Biochemist: The target is a MobA-like NTP transferase domain-containing protein from Spirosoma: MRIATIILAAGSSSRLGGEPKQLLTANGTTLVRRIAEAAVSLQAGPVVAVLGANSERIQAEISNLPLYYPINPNWAEGMASSLQVGLTALSDEPLDAFLVVLTDQPYVTTELLQQLITARHETGRGIVACRYGESGHLGVPALFDIRYQSEFMRLTGDVGARKLIRMYANDCAEIPFPLAAIDLDTWQDVDAWREAERDKQQTEK

The starting nanobody, numbered sequentially like the target, is: QVQLQESGGGLVQAGGSLRLSCAASGNSISRKIMGWYRQAPGKEREFVAAIQTERQTNYADSVKGRFTISRDNAKNTVYLQMNSLKPEDTAVYYCASGFGTYWGQGTQVTVSS

In silico complex, binder last:
């Protein structure tokens, strides 16, 4: 079974004073590097990081890892084009499924990604998505059977994986992961993440 | 569908150089990600280098600055130029496509102190 991981790293961010979210650090490690390492450590199949804005700076953080990093020149058009670049980069690979992961969810781990894979095997469902707390909203990280590739290739604009999760709810299993709802939108969010990472390092004596 | 054959391994003194070749047959490698991995005795296979385009190359930290991956699409061949070799570079070196979808049989590199 070969399961690819597509990391969506192409967007720009102006919410944090124009600083690229992908390059924010905790304990000396960038957010994009943490997510890329988690995906590579899964050892489930190829890893693709779709770049766009700030591609040279982001590439420098991940080019020591065994992953693809295609550049989406149309990243400003929206998330659909970046998903399509990622899938196109994998078109010659024999895949059973693929994971979709964002860079701004700092609490995603290899263990969570493995839980999504295990849930696909146990339930036989074509989609496995994260449940974002009490609201019951489903989102990424999510796993899609390869048969959904054609649905992704038909997406346009700012539409992403969440639309397909809603459209195919009858073929979806869930993993509870309320931390997936936490993204880095403010400097308070960034400070909280950095504090949590420092606490982990201090307790690893 | 793609078949990979490595060559160019051998015995070399520390500080020396070798150039490995990986000839591909069955399919063109011109648009494929291609890579080199190595396995020392008693250790797990580890990533060495990969190439997507001439400008998109990946190197493990242990080899960066000393090794160069390149490709000749006309010959359907990938190369690994290994400079400033160290005894810890001793391993069987494997060519791979798609980050391990297809593998060659490997070529032995031995670096004497």
């Amino acid at each position: 079974m070969r399961i690819a991981t597509i990391i969506l790293a192409a967007g720009s961010s102006s919410r944090l004073g124009g600083e690229p979210k992908q390059l924010l650090t905790a304990n000396g490690t960038t957010l994009v590097r943490r997510i890329a390492e988690a995906a590579v450590s899964l050892q489930a199949g190829p890893v693709v990081a779709v770049l766009g804005a700030n591609s040279e700076r982001i590439q420098a953080e991940i080019s020591n890892l065994p992953l693809y990093y295609p550049i989406n020149p149309n990243w400003a058009e929206g998330m659909a084009s970046s998903l399509q670049v990622g899938l196109t980069a994998l078109s010659d690979e024999p895949l059973d499924a693929f994971l979709v992961v964002l860079t701004d969810q700092p609490y995603v781990t290899t263990e969570l990604l493995q839980q999504l894979i295990t849930a696909r095997h146990e339930t036989g469902r074509g989609i496995v998505a994260c449940r974002y707390g009490e609201s019951g909203h489903l989102g990424v990280p999510a796993l899609f059977d390869i048969r959904y590739q054609s649905e992704f290739m038909r997406l346009t604009g700012d539409v992403g994986a969440r639309k397909l999760i809603r459209m195919y709810a009858n073929d979806c299993a869930e993993i509870p992961f309320p931390l997936a709802a936490i993204d880095l939108d403010t400097w308070q969010d960034v400070d909280a993440w950095r504090e949590a990472e420092r606490d982990k390092q201090q307790t690893e004596k | 569908q793609v078949q990979l054959q490595e060559s160019g391994g051998g015995l070399v003194q520390a500080g020396g150089s070798l150039r490995l070749s990986c000839a591909a047959s069955g399919n063109s490698i011109s648009r494929k990600i291609m890579g080199w991995y190595r396995q020392a005795p008693g250790k797990e296979r580890e990533f060495v280098a990969a190439i997507q385009t001439e400008r998109q190359t990946n190197y493990a930290d242990s080899v960066k600055g000393r090794f160069t991956i390149s490709r000749d699409n006309a010959k359907n061949t990938v190369y690994l130029q290994m400079n400033s070799l160290k005894p810890e570079d001793t391993a069987v070196y494997y060519c791979a496509s798609g980050f391990g979808t297809y593998w060659g049989q490997g070529t032995q590199v031995t670096v004497s102190s």

Structural biologist: All structures and binding changes here are computed predictions, not observations.

Biochemist: What happens to binding with the nanobody mutation Gln52Tyr?

Structural biologist: It is predicted to weaken. In CDR2, Gln52 rests against the target's Tyr68 and hydrogen-bonds to its Tyr69 backbone. Tyrosine keeps the packing but loses that bond, which may outweigh a new one from Gly98 to target Arg2. The start remains the parent.

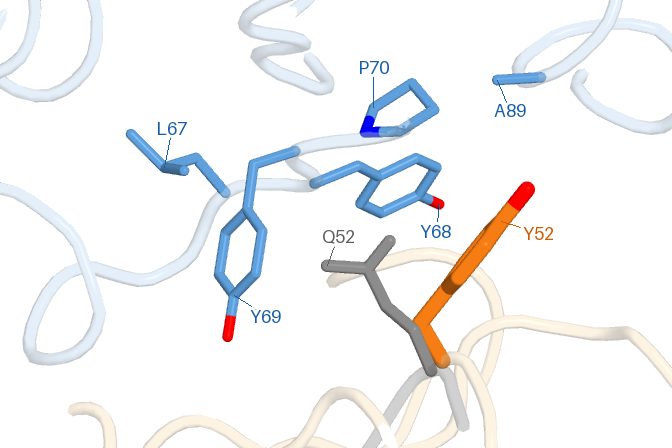
Gln52Tyr near Tyr68 and Tyr69, with the old side chain gray, the new one orange and the target blue. In every panel, a dashed line is a polar contact in that particular model; the text goes by what most predictions agree on, which may be fewer bonds.

Biochemist: Is Tyr59Val with Phe99Gly predicted to improve on the parent?

Structural biologist: No, it is a large step backward, with no reliable pose. In the parent, CDR2's Tyr59 makes a backbone hydrogen bond with target Ser63, and CDR3's Phe99 lies against target Pro66, Leu67 and Tyr68. Removing that ring could be costly, but the mutations can't be separated.

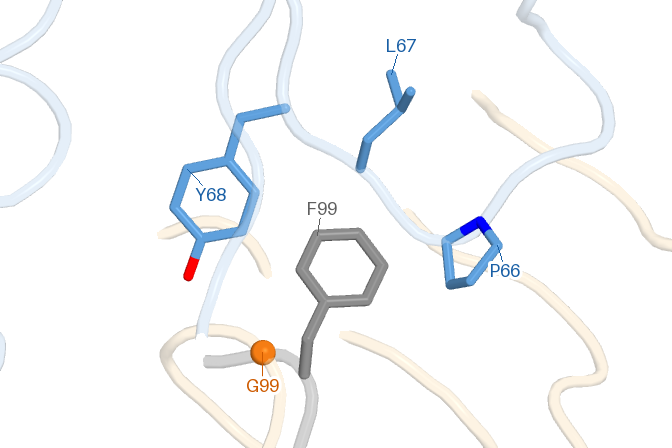
Phe99Gly beside target Pro66, Leu67 and Tyr68.

Biochemist: Does Gly98Tyr with Phe99Leu strengthen, weaken or preserve binding?

Structural biologist: It weakens it greatly, by this estimate. Gly98 only grazes target Arg2, Tyr68 and Glu93. Adding a ring there while removing its neighbour's may disrupt CDR3's fit, though the pose is too uncertain to tell.

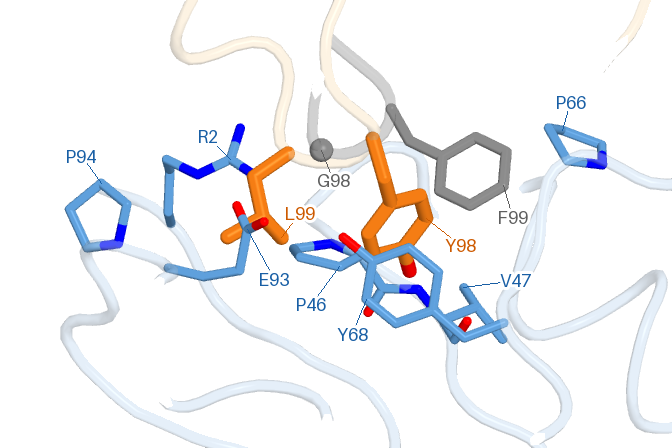
Gly98Tyr and Phe99Leu laid onto the parent's pose, near target Arg2, Pro46, Tyr68 and Glu93.

Biochemist: Does Tyr59Leu with Gly98Leu leave binding unchanged?

Structural biologist: No, predicted binding goes up, making this the new parent. Leu59 keeps the backbone bond with target Ser63, while Leu98 covers target Pro66, Leu67 and Tyr68. Phe99 trades Pro66 and Leu67 for target Pro46 and Val48, and its backbone bonds to target Arg2, which Thr101 releases. Burying more nonpolar surface plausibly helps, though either mutation could contribute.

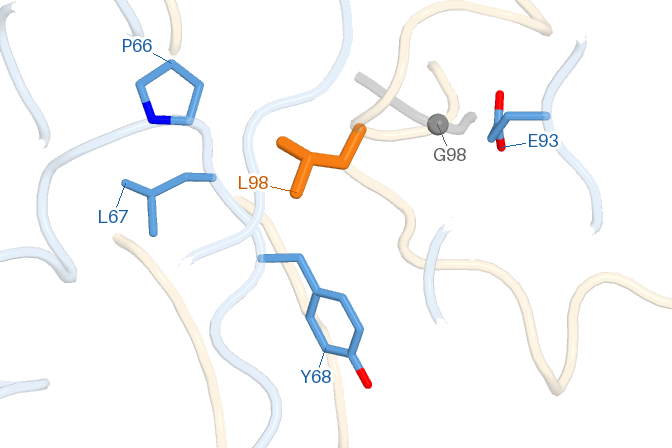
Gly98Leu beside target Pro66, Leu67, Tyr68 and Glu93.

Biochemist: Does Phe99Gln with Thr101Ser hurt binding?

Structural biologist: Yes, badly, in the prediction. Serine preserves CDR3's hydrogen bond to target Glu93. Glutamine, however, lacks the ring's contacts with target Val48, Tyr68 and Leu90, and Leu98 also leaves Tyr68. A polar amide probably suits this greasy patch poorly.

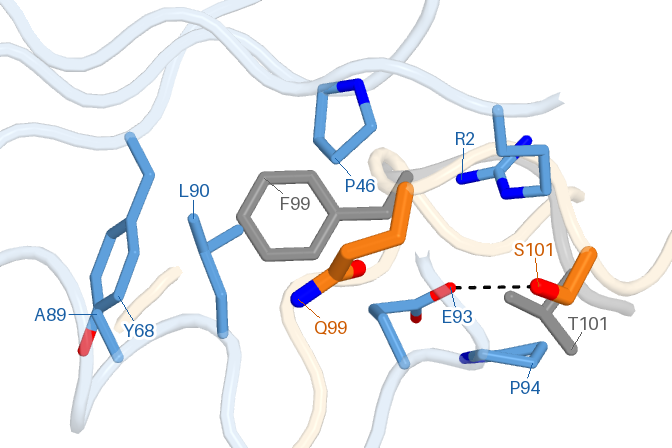
Phe99Gln and Thr101Ser near target Arg2, Pro46, Tyr68, Leu90 and Glu93.

Biochemist: What happens with Thr57Ile and Leu59Tyr?

Structural biologist: Predicted binding is roughly unchanged, so the parent stays. CDR2's Thr57 has a backbone bond to target Tyr69, which Ile57 merely brushes. Asn58 gains packing on Tyr69 as Gln52 loses it, and Tyr59 retains the bond with target Ser63. These shifts may cancel.

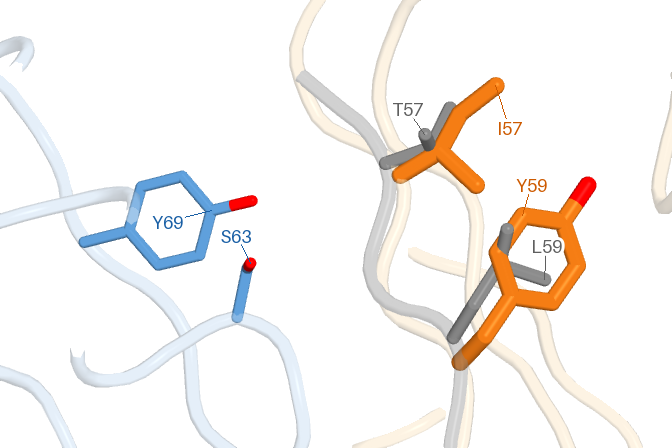
Thr57Ile and Leu59Tyr beside target Ser63 and Tyr69.

Biochemist: Is Leu98Ile with Phe99Ile expected to beat the parent?

Structural biologist: No, it falls far behind and has no trustworthy pose. The parent's pair covers the target from Pro66 to Tyr68 and reaches Pro46 and Leu90. Isoleucine is also hydrophobic but branches near the backbone, so shape may matter here.

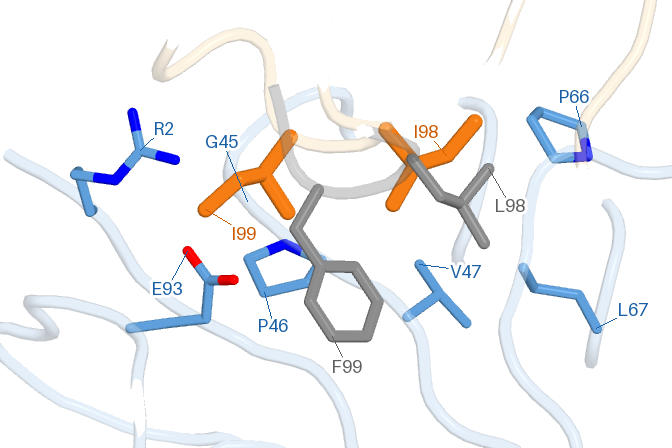
Leu98Ile and Phe99Ile near target Arg2, Pro46, Pro66, Leu67 and Glu93.

Biochemist: What is your best estimate for Thr57Lys?

Structural biologist: Stronger predicted binding, and we carry it forward. Lysine keeps threonine's backbone bond to target Tyr69 and forms no salt bridge, while Gln52 loses its packing on Tyr69. The contacts don't explain the gain.

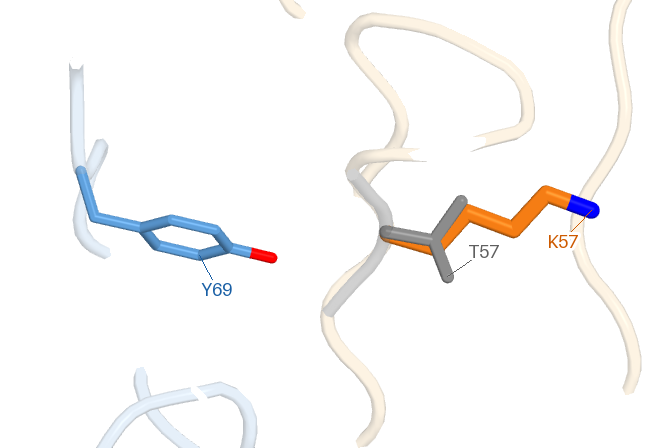
Thr57Lys beside target Tyr69.

Biochemist: Do Gln56Phe and Leu59Tyr leave binding as it is?

Structural biologist: No, computed binding drops sharply, and the pose becomes unreliable. CDR2's Gln56 leans on target Tyr69 and hydrogen-bonds to its backbone, which a phenyl ring cannot do. The change at 59, by target Ser63, could also be responsible.

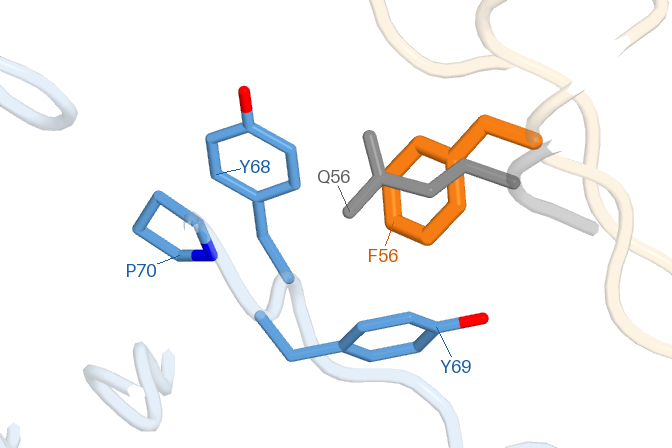
Gln56Phe near target Tyr68, Tyr69 and Pro70.

Biochemist: Does Phe99Gln alone hurt?

Structural biologist: Yes, it is predicted to hurt severely, leaving no convincing pose. This isolates position 99, and suggests that glutamine cannot replace the ring's packing against target Pro46, Val48, Tyr68 and Leu90.

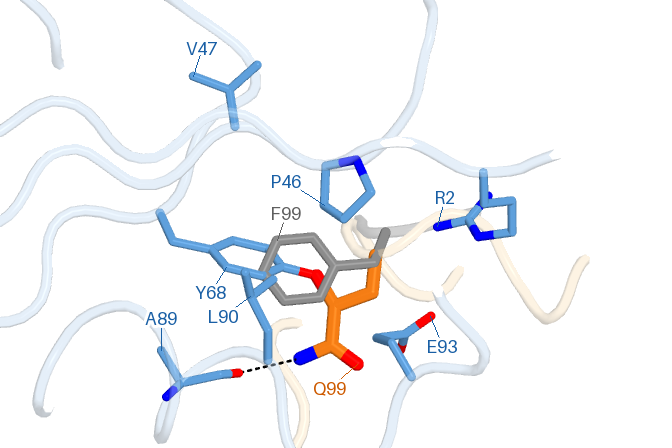
Phe99Gln near target Pro46, Tyr68, Leu90 and Glu93.

Biochemist: What happens if we go back with Leu98Gly?

Structural biologist: Predicted binding gets weaker. Glycine gives up the packing on target Pro66, Leu67 and Tyr68. Phe99 loses target Val48 and its bond to Arg2, which Thr101 regains, and Asn58 loses a bond to target Tyr69. Leucine therefore seems both to supply contact and to position its neighbour.

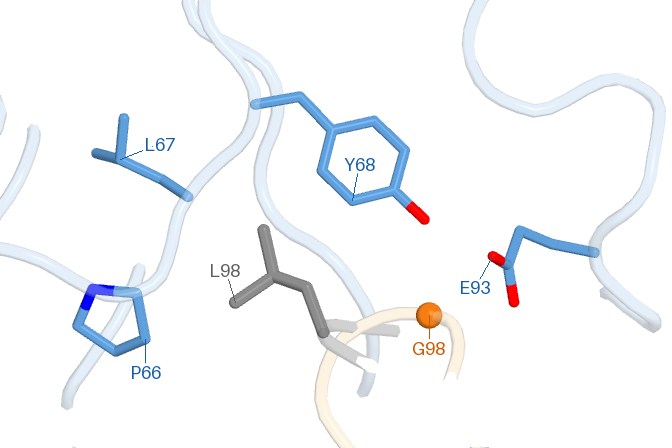
Leu98Gly beside target Pro66, Leu67, Tyr68 and Glu93.

Biochemist: Is Leu59Tyr alone predicted to be an improvement?

Structural biologist: No, it is much worse. Both residues make the same backbone bond with target Ser63, so the contacts offer no explanation. Tyrosine was tolerated alongside Ile57, so its effect may depend on its neighbours.

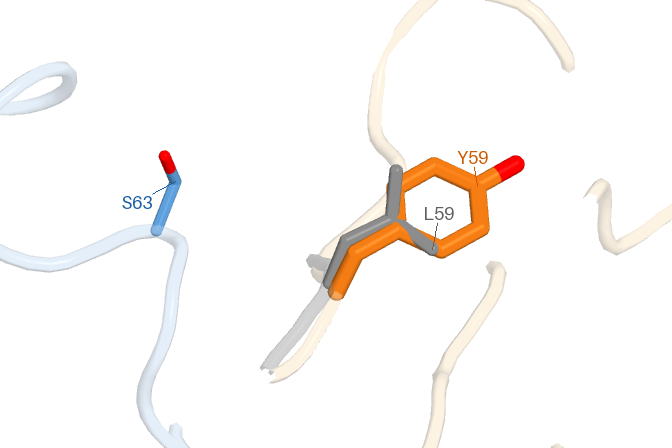
Leu59Tyr beside target Ser63.

Biochemist: Would Ile33Met with Thr101Ser strengthen, weaken or preserve binding?

Structural biologist: Strengthen it, by this estimate, and this becomes the parent. In CDR1, methionine sits against target Tyr68 as isoleucine did, and Ser101 keeps the bond to target Glu93. Arg55 gains a backbone bond to target Gln59, and Asn58 packs against target Tyr69. CDR2 may settle more closely, but neither mutation can be credited alone.

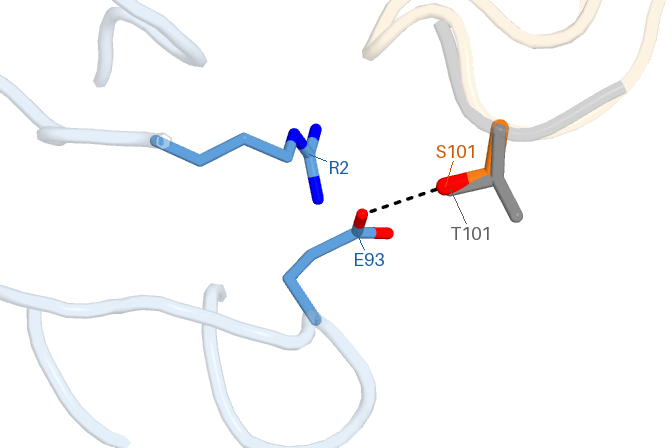
Thr101Ser near target Arg2 and Glu93.

Biochemist: Is binding unchanged by Gln56Leu with Phe99Tyr?

Structural biologist: No, predicted binding falls steeply, without a dependable pose. Leucine cannot make glutamine's side-chain bond to the backbone of target Tyr69, and tyrosine adds a hydroxyl to the ring lying by target Pro46 and Leu90. Either could be unfavorable.

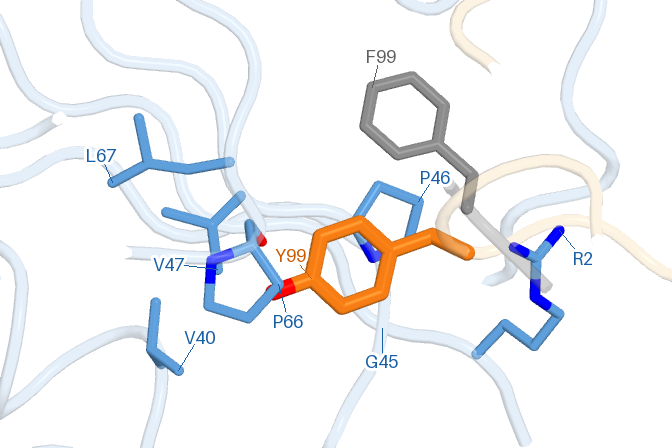
Phe99Tyr laid onto the parent's pose, near target Arg2, Pro46, Pro66 and Leu67.

Biochemist: Does Arg55Lys with Asn58Ser hurt?

Structural biologist: Yes, the modelled loss is large. Asn58 hydrogen-bonds to target Tyr69 and to the backbone of Leu65 and Leu67. The shorter serine reaches only target Ser63, and Lys55 loses the bond to target Gln59. New contacts from Phe47 to target Asn64 and Gln52 to target Leu67 apparently don't compensate.

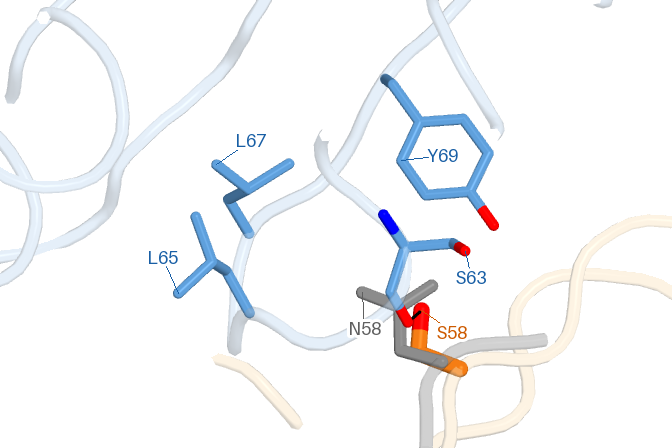
Asn58Ser among target Ser63, Leu65, Leu67 and Tyr69.

Biochemist: What happens with Phe99Ile and Ser101Gly?

Structural biologist: Binding is expected to weaken. Isoleucine keeps the ring's partners, but glycine has no hydroxyl to bond with target Glu93. Leu98 also slips off target Leu67 and Tyr68, although Met33 picks up Leu67. Either loss could matter.

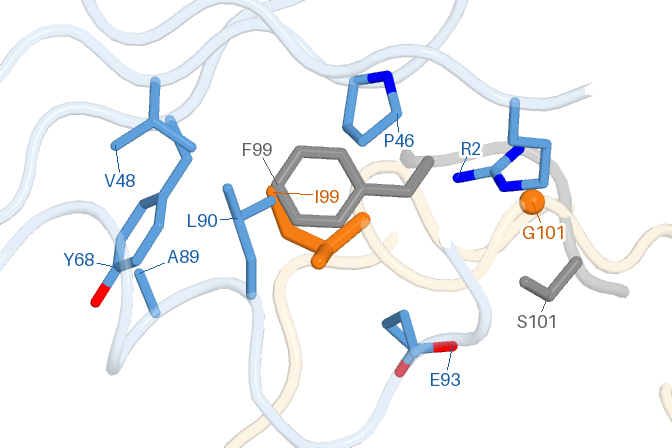
Phe99Ile and Ser101Gly near target Arg2, Pro46, Tyr68, Leu90 and Glu93.

Biochemist: Is Leu59Ser with Phe99Ile predicted to outdo the parent?

Structural biologist: No, it is a big step back. Ser59 keeps the backbone bond with target Ser63, but Arg55 loses its bond to target Gln59. This time Ile99 misses target Tyr68 and Leu90, and Leu98 leaves Tyr68 too. Both loops seem to loosen, despite Met33 reaching target Leu67.

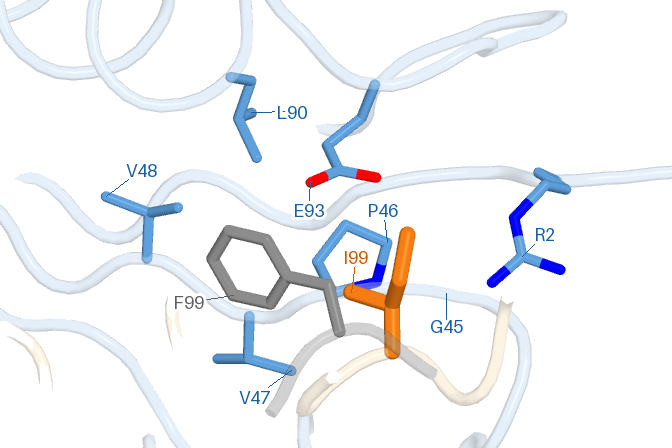
Phe99Ile near target Arg2, Pro46, Leu90 and Glu93.

Biochemist: What is your estimate for Leu59Phe with Leu98Asn?

Structural biologist: Much weaker predicted binding. Phe59 retains the bond with target Ser63, while Asn98 abandons target Pro66, Leu67 and Tyr68 to hydrogen-bond with Glu93. Met33 gains Leu67, but Phe99 loses its bond to target Arg2. A polar contact is probably a poor trade for that packing, though Phe59 may share the blame.

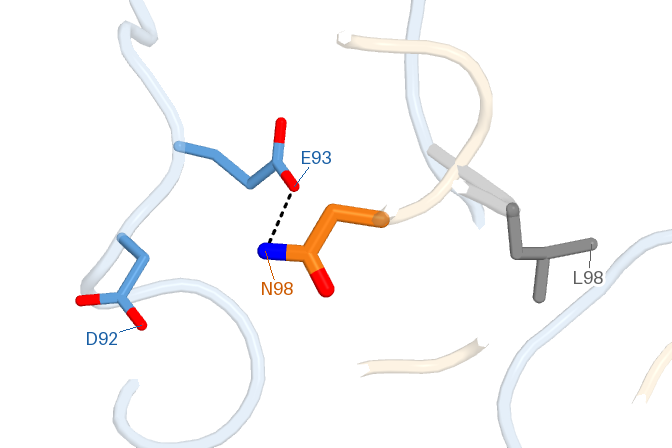
Leu98Asn near target Asp92 and Glu93, with the parent laid onto the new pose.

Biochemist: Which design comes out best overall?

Structural biologist: The one carrying Ile33Met, Thr57Lys, Tyr59Leu, Gly98Leu and Thr101Ser. It is predicted to bind far better than the start, with a confidently modelled interface: QVQLQESGGGLVQAGGSLRLSCAASGNSISRKMMGWYRQAPGKEREFVAAIQTERQKNLADSVKGRFTISRDNAKNTVYLQMNSLKPEDTAVYYCASLFGSYWGQGTQVTVSS

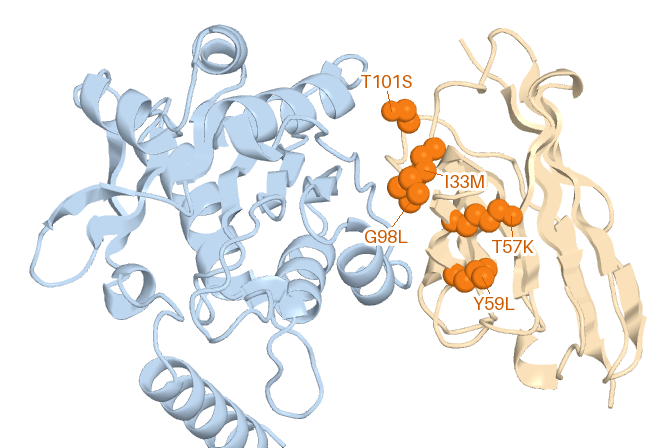
The final complex, with the target pale blue, the binder pale orange and side chains that differ from the start as orange spheres.

Biochemist: What does this target want from a binder?

Structural biologist: The predictions favor nonpolar cover for the target's Pro66 to Tyr68 loop stretch and nearby Pro46 and Leu90. Leu98 and Phe99 supply it, with Met33 against Tyr68 and framework Phe47 against Leu65 and Pro66.

They also favor hydrogen bonds to the target's exposed backbone, from the nanobody's Gln56 and Asn58 amides and from its main chain at 57 and 59. Lys57 and Leu59 are preferred for reasons the contacts don't reveal, and a small hydroxyl at 101 suits target Glu93.

Avoid tyrosine at 52, glycine at 98 and glutamine at 99, each unfavorable alone, as is tyrosine at 59 beside Lys57. Replacing Gln56 or Asn58 looks risky too, though that evidence comes from paired mutations. Every variant that replaces Phe99 is predicted to bind worse.